A minibinder for an actinomycete siderophore-interacting protein

A tryptophan on one of the target's strands marks this site, which extends across neighbouring loops to a helix rich in leucine and arginine. The target is a siderophore-interacting protein from Actinomycetes, possibly a single domain of it, and the binder is a helical protein of 83 residues. All structures and effects described here are computed predictions about the interface, not measurements.

Target sequence: MARGFQGVVLRVFGARDHTATVTETVRIASHCVRIRMVSPTLFDEVVPEPAAWLRFWFPDPGGSGAEFQRAYTISEADVAGGRFAVDVVLHDPAGPASSWARTVEPGATIAVMSLMGSSRFAAPSERPAGYLLIGDSASIPGINGIIGTVPDDVPIETYLEQHDDEDPLIPLARHPLSRVHWVARRDAKSLAEALEARDWSGWYAWATPEATTLKHVRNRLRDEFGFAKSDIHAQAYWSAGRAMGTRRGESAVAPGESAVPPSGTAPASATQGARRTQAVDRLLAPLRRR

Starting binder: MIEKLSKQQKTNIAFEFVEISAEGILSDDEEVFEDAQERLRKLLEKTGVTVDEILEELKSQPELVKEQYGDGPEAEVVKDLLS

The predicted pose of the binder on its target:
Amino acid sequence: MARGFQGVVLRVFGARDHTATVTETVRIASHCVRIRMVSPTLFDEVVPEPAAWLRFWFPDPGGSGAEFQRAYTISEADVAGGRFAVDVVLHDPAGPASSWARTVEPGATIAVMSLMGSSRFAAPSERPAGYLLIGDSASIPGINGIIGTVPDDVPIETYLEQHDDEDPLIPLARHPLSRVHWVARRDAKSLAEALEARDWSGWYAWATPEATTLKHVRNRLRDEFGFAKSDIHAQAYWSAGRAMGTRRGESAVAPGESAVPPSGTAPASATQGARRTQAVDRLLAPLRRR
Amino acid sequence: MIEKLSKQQKTNIAFEFVEISAEGILSDDEEVFEDAQERLRKLLEKTGVTVDEILEELKSQPELVKEQYGDGPEAEVVKDLLS
Repeated sequence: MARGFQGVVLRVFGARDHTATVTETVRIASHCVRIRMVSPTLFDEVVPEPAAWLRFWFPDPGGSGAEFQRAYTISEADVAGGRFAVDVVLHDPAGPASSWARTVEPGATIAVMSLMGSSRFAAPSERPAGYLLIGDSASIPGINGIIGTVPDDVPIETYLEQHDDEDPLIPLARHPLSRVHWVARRDAKSLAEALEARDWSGWYAWATPEATTLKHVRNRLRDEFGFAKSDIHAQAYWSAGRAMGTRRGESAVAPGESAVPPSGTAPASATQGARRTQAVDRLLAPLRRR
Repeated sequence: MIEKLSKQQKTNIAFEFVEISAEGILSDDEEVFEDAQERLRKLLEKTGVTVDEILEELKSQPELVKEQYGDGPEAEVVKDLLS
């Protein structure tokens, strides 16, 4: 039963807010700040697996008292000490997270939560011939966590879309067979087009770039390089904040922290809407029979 | 200490539900769909929240949903979940 005493619902720890206290801020590039924190309770509920992320409630920079939820990947973790860090890529116009990260001082507190621990990197059951890691500066904390799990004799090819001249200064985890390729963005296809045309047989791909970029990356991995679905993890980490012809009531919310724009640009047709409605019914029916 | 859901916790649960649903609904990979269903089942079990409670939370906060997802694919999934 989901109900506790008099309408109070007892929840597992993953449903509770945790308080994190900032212990240090480190500028790791002109546009990227590592925020080190401690929480006495977070790791009672969170396992900081590679690519694990947390949700934060950032104050409104306008001072309204509103708070905005943003997700950030754990970039450092010391479970025994309750210490962790996230990396905030700074952008203009600044959203709530960028605004906070620019000015936050040690001793400041922030509400943080993760219901599922959200890490989804699990090494493939069979050892891959190599790892193909694809993203941008927002992906680096997750990519570093993955690199740290890869045996020394397994090659790693990392492709990162570059959005700032200082992106290459952001540290990547060291590995004896790791190679890193920074790719200038000319359009949403640039990252996908930069992937080396070669035999990728036996490789595992992890792709976490911007949503539109991800579509092109996934299509090339599948259609040209022949990656099986089970050998690709594809998840957009952010959206450029631009929807095709649908941006209304735009606010000062940071584009990279806003909702994912529609990929493929097609509006929902009657056929697409019917397909999604059927998929929703399929998804929910077993969940309602509890 | 008495535990109760904060506004932030309710919003987090609802957003997690939407994001997992979107991963499943928008993929043409049956394994992704089935993984999403299992992840949703675990979310509901872990939190003790029902599907209908999540849908009511989403319905009650249209401005927050708009801020989080804009007009992107998760926003379309919310519309489908609530229809």

Each round makes substitutions in the parent, the best binder so far, and is judged against it.

Round 1. The substitutions are F to Y at position 17, D to H at 71 and E to Q at 76. F17 rests against the target's L284, loop residue D71 has no lasting partner, and E76 forms a salt bridge with the target's R276. Computed binding is essentially unchanged, and the parent stays. Y17 keeps its neighbour, and Q76 still lies against the arginine without the charge pairing. The binder shifts and its Q68 gains a hydrogen bond to target R70, so gains and losses may cancel.

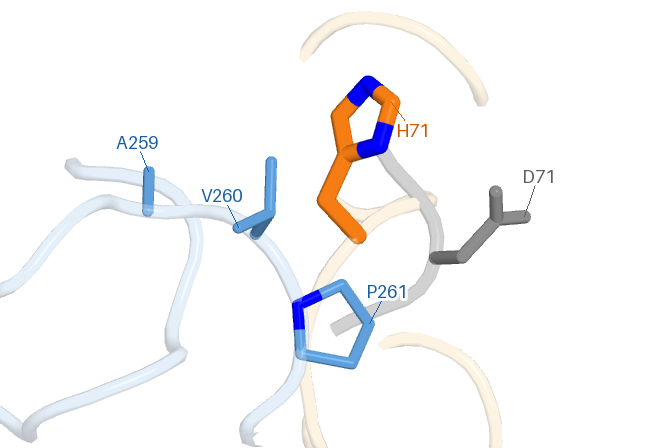
D to H at position 71 near target A259, V260 and P261, with the old side chain gray, the new one orange and target residues blue. Each close-up shows one of several predicted models, with close polar atoms joined by dashes; some don't hold up in repeat predictions, and the text doesn't count them.

Round 2. E becomes Q at position 3, and K becomes V at 46. E3 grazes the target's V8 and V9, while K46, in the second helix, hydrogen-bonds to the backbone of target L115. Predicted affinity falls, and the variant is dropped. Its placement is uncertain, but valine's side chain cannot donate that bond, which may contribute.

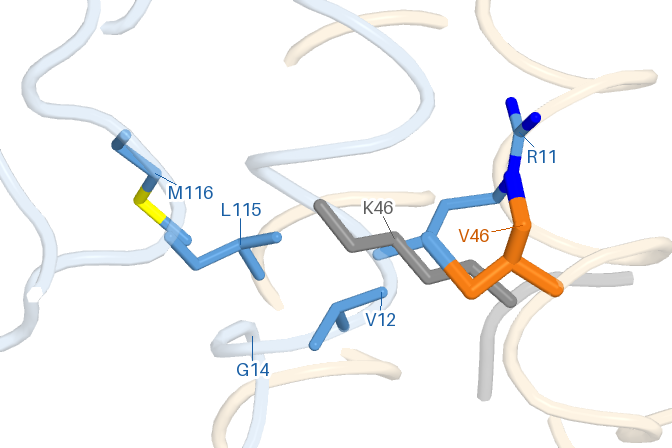
K to V at position 46, beside target L115 and M116.

Round 3. This variant has E to M at position 3, Q to E at 8 and D to E at 80. E3 is peripheral, Q8 lies against the target's W57, and D80 pairs with target R276. The modelled interaction gets weaker, so the parent remains. No reliable arrangement emerges to show which substitution is responsible.

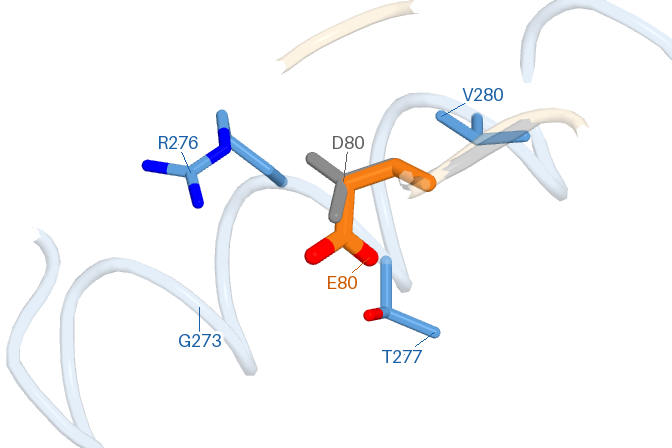
D to E at position 80, with target R276, T277 and V280.

Round 4. Near the binder's N terminus come E to K at position 3 and K to N at 4. E3 only skims the target's V8 and V9, and K4 has no regular contact. Predicted affinity holds level, and the parent is retained. Neither new residue engages the target, suggesting that these loop positions matter little.

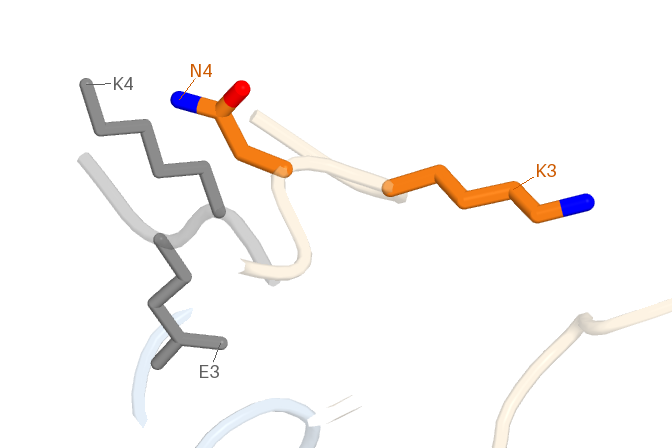
E to K at position 3 and K to N at 4, with no target residue close enough to draw.

Round 5. I changes to V at position 25, E to W at 31 and T to E at 50. I25, in the first helix, touches the target's R276, A279, V280 and L283; E31 and T50 have no stable partners. Computed binding goes up, and this becomes the parent. V25 keeps the nonpolar contacts, E50 brushes target R290, and W31 reaches target R218 and A234 from the second helix. An indole ring can lie well along an arginine, so W31 plausibly adds useful surface, though its effect is not isolated.

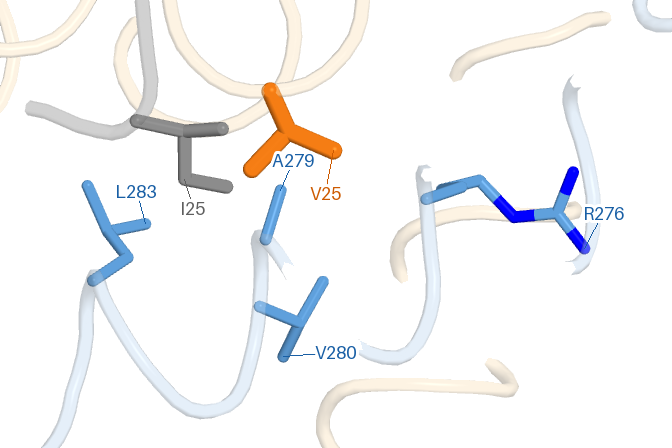
I to V at position 25, among target R276, A279, V280 and L283.

Round 6. The second helix receives Q to R at position 37 and R to W at 39. Q37 hydrogen-bonds to the backbone of the target's R282 and L283 and touches L283 and P286; R39 lies against target Q235. The modelled interaction gets stronger, and both substitutions carry forward. R37 keeps the packing and the bond to target R282, despite their like charges. W39 settles against target M116 and R120, which probably suit an aromatic ring better than another positive charge. The binder also shifts, adding contacts between its first helix and target A15, R16 and D17.

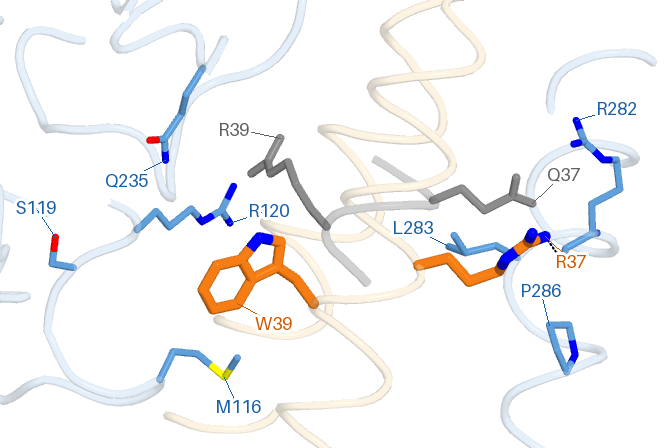
Q to R at position 37 and R to W at 39, with target M116, R120, R282, L283 and P286.

Round 7. The substitutions are D to P at position 29 and K to R at 46. Loop residue D29 forms salt bridges with the target's R218 and R222, while K46 now only grazes the region around target L115. Predicted affinity falls sharply, and the parent stands. The complex cannot be modelled with confidence, but proline removes the acid and restricts the loop, either of which could be costly.

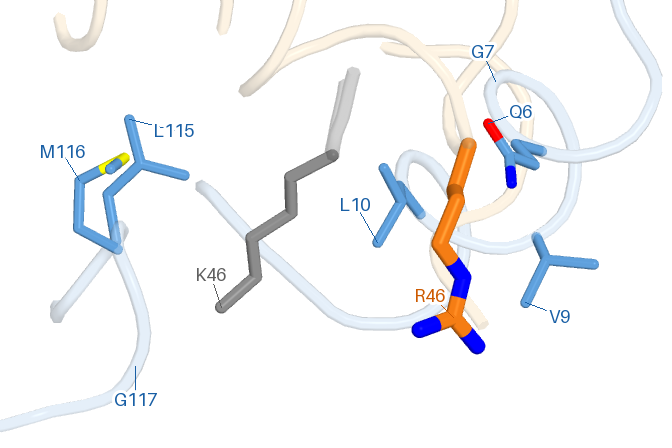
K to R at position 46, near target L115, M116 and G117.

Round 8. E becomes Q at position 3, F becomes P at 33 and D becomes Q at 80. E3 has no lasting contact, F33 covers the target's A279, R282 and L283, and D80 pairs with target R276 and touches V280. Together they are expected to hurt badly and are discarded. No dependable structure results. Proline probably disturbs the second helix while removing an aromatic contact, and glutamine cannot form the salt bridge.

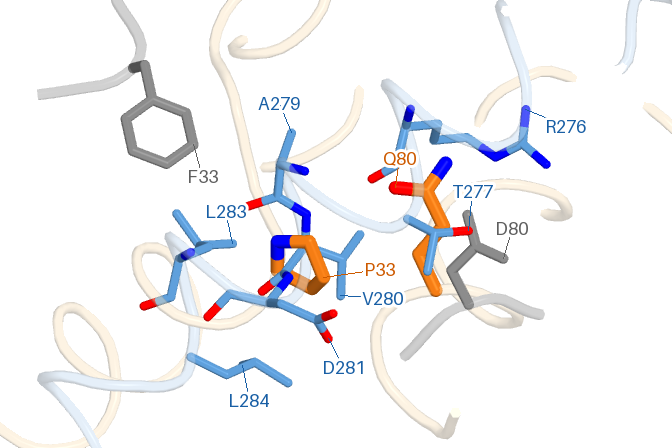
D to Q at position 80 and F to P at 33, with target R276, A279, V280 and L283.

Round 9. Here L changes to N at position 26, W to E at 31 and V to E at 32. L26 has no regular partner, W31 now lies against the target's R222, A228 and K229, and V32 skims target R218. Computed binding goes down steeply, leaving the parent in place. E32 gains a salt bridge to target R218, but E31 and N26 make only glancing contacts, and the first helix loses its hold on target A15 and D17. Together with round 5, this suggests that a broad ring serves better than an acid at position 31.

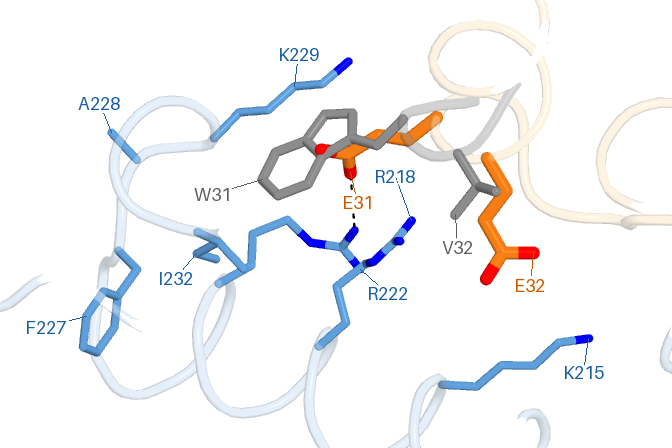
W to E at position 31 and V to E at 32, with target R218, R222, A228 and K229.

Round 10. The variant carries E to F at position 23 and L to W at 44. E23 forms a salt bridge with the target's R120, and L44 meets target L287. The modelled interaction weakens, and neither is kept. F23 finds target A236, but W44 makes no consistent contact. Giving up a charge pair and a leucine pairing probably outweighs the new packing.

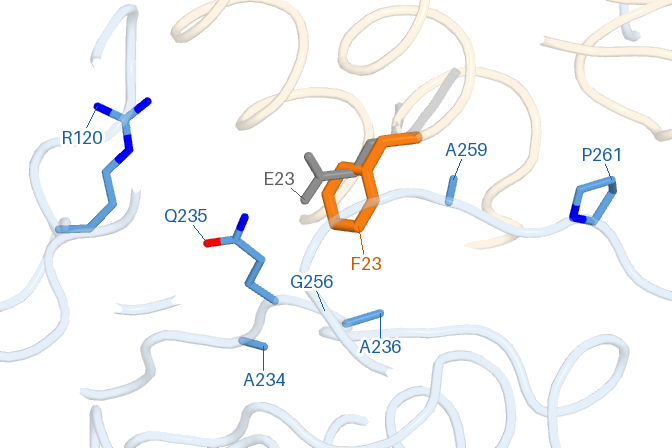
E to F at position 23, near target R120, Q235 and A236.

Round 11. The second helix takes E to V at position 34 and K to V at 46. E34 pairs with the target's K229, and K46 lightly touches the area around target L115. Predicted affinity drops a long way, so the parent continues. The binding geometry is unresolved; likely costs are the lost salt bridge and valine's modest tendency to form helix.

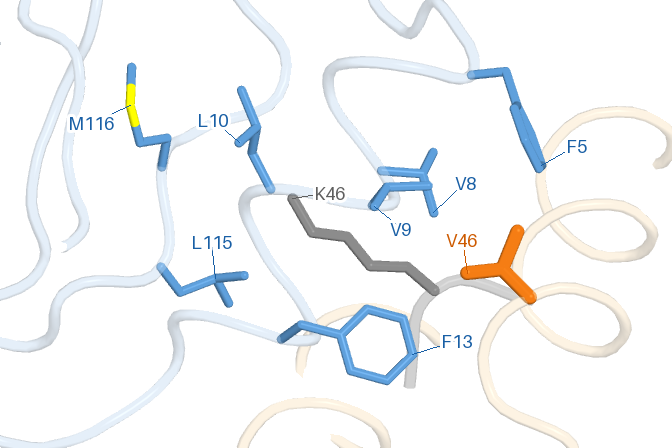
K to V at position 46, near target F13, L115 and M116.

Round 12. F becomes Q at position 15, E becomes L at 16 and E becomes M at 53. F15 rests on the target's W57, E16 pairs with target R55 while touching L115 and M116, and E53 grazes target R3. Computed binding goes down, and the variant is set aside. Q15 and L16 keep the packing partners, while M53 has none. The aromatic pairing and E16's salt bridge are gone, however, and a new bridge from the binder's E19 to target R55 apparently does not compensate.

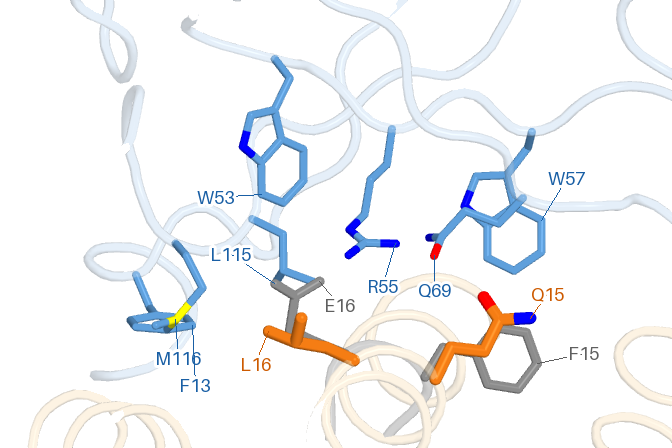
E to L at position 16 and F to Q at 15, with target R55, W57, L115 and M116.

Round 13. The substitutions are S to A at position 21 and Q to R at 61. S21, in the first helix, brushes the target's L283, and loop residue Q61 has no lasting contact. Predicted affinity rises, making this the new parent. Neither new residue adds a contact, and the binder's F17 leaves target L284, so the contacts do not explain the gain. Alanine may stabilize the helix.

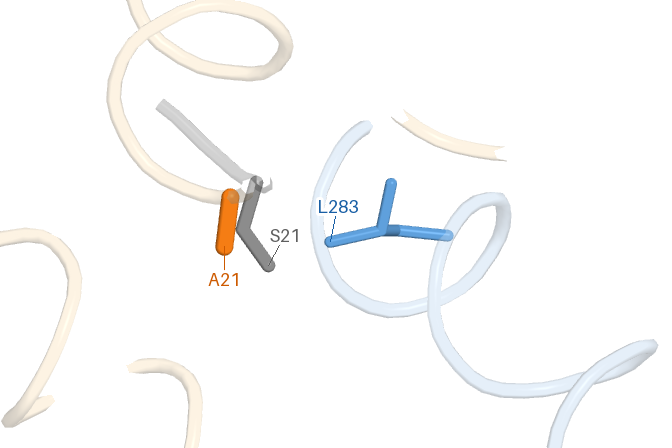
S to A at position 21, beside target L283.

Round 14. I changes to M at position 2 and S to A at 27, both loop positions without regular target partners. The modelled interaction gets weaker, and the parent is kept. The new residues also stay clear of the target, but the binder shifts, its Q8 and N12 losing hydrogen bonds to the backbone of target D17 and to target Q69, respectively. The effect seems indirect.

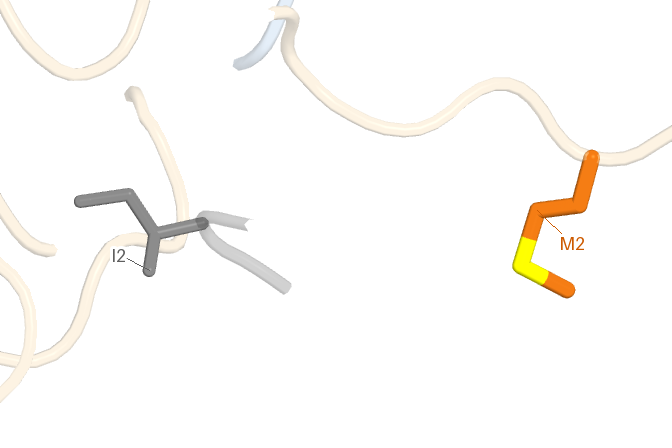
I to M at position 2, with no target residue close enough to draw.

Round 15. D becomes G at position 29, F becomes Q at 33 and L becomes Y at 40. D29 pairs with the target's R218, F33 covers target A279, R282 and L283, and L40 touches target L283 and L287. Computed binding goes down markedly, and the variant is dropped. Its placement is doubtful, but losing an acid while disturbing the nonpolar face of the second helix is a plausible cause.

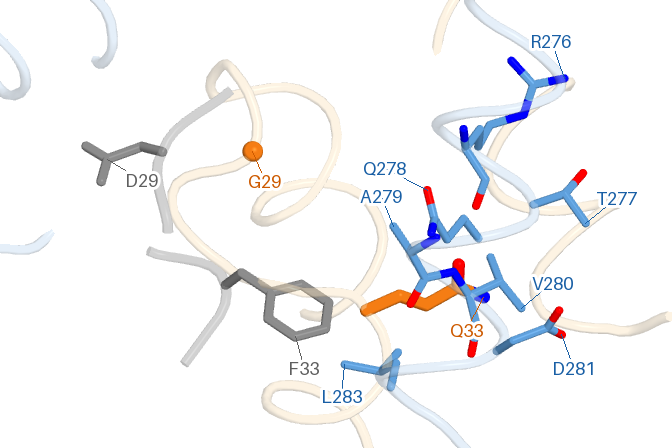
F to Q at position 33 and D to G at 29, with target R276, A279, V280 and L283.

The best design overall comes from round 13 and combines the substitutions of rounds 5, 6 and 13. Its interface is modelled with confidence, and its predicted affinity is far above that of the start.

Final binder: MIEKLSKQQKTNIAFEFVEIAAEGVLSDDEWVFEDAREWLRKLLEKTGVEVDEILEELKSRPELVKEQYGDGPEAEVVKDLLS

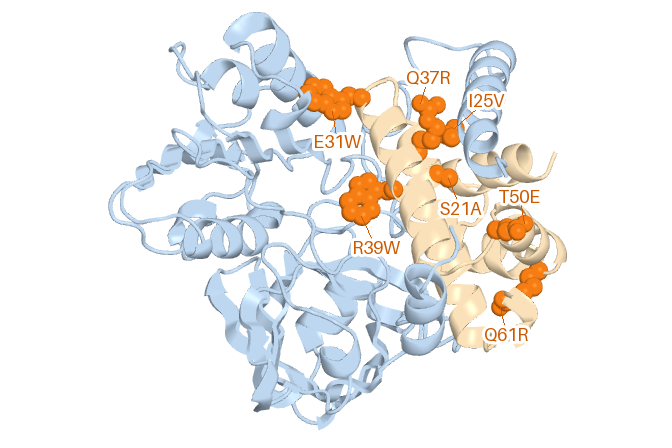
The final complex, with the target pale blue, the binder pale orange and side chains that differ from the start as orange spheres.

The predictions favor a nonpolar binder face, made of V25, F33, L40, L44 and L81, against the target helix running from A279 to L287. At the target's strands, they favor an aromatic residue at binder position 15 against W57, an acid at 16 for R55, and a hydrogen-bonding residue at 12 for D17 and Q69. Tryptophans at binder positions 31 and 39 appear to suit the long side chains of target R218, K229, M116 and R120. Acids at binder positions 29, 34 and 80 meet target R218, K229 and R276, whereas the acid at 76 seems dispensable.

Because the substitutions come in groups, these assignments are inferences. The predictions argue against proline at binder positions 29 and 33, against replacing K46, and against trading established salt bridges or close nonpolar contacts for extra bulk or a new charge pair.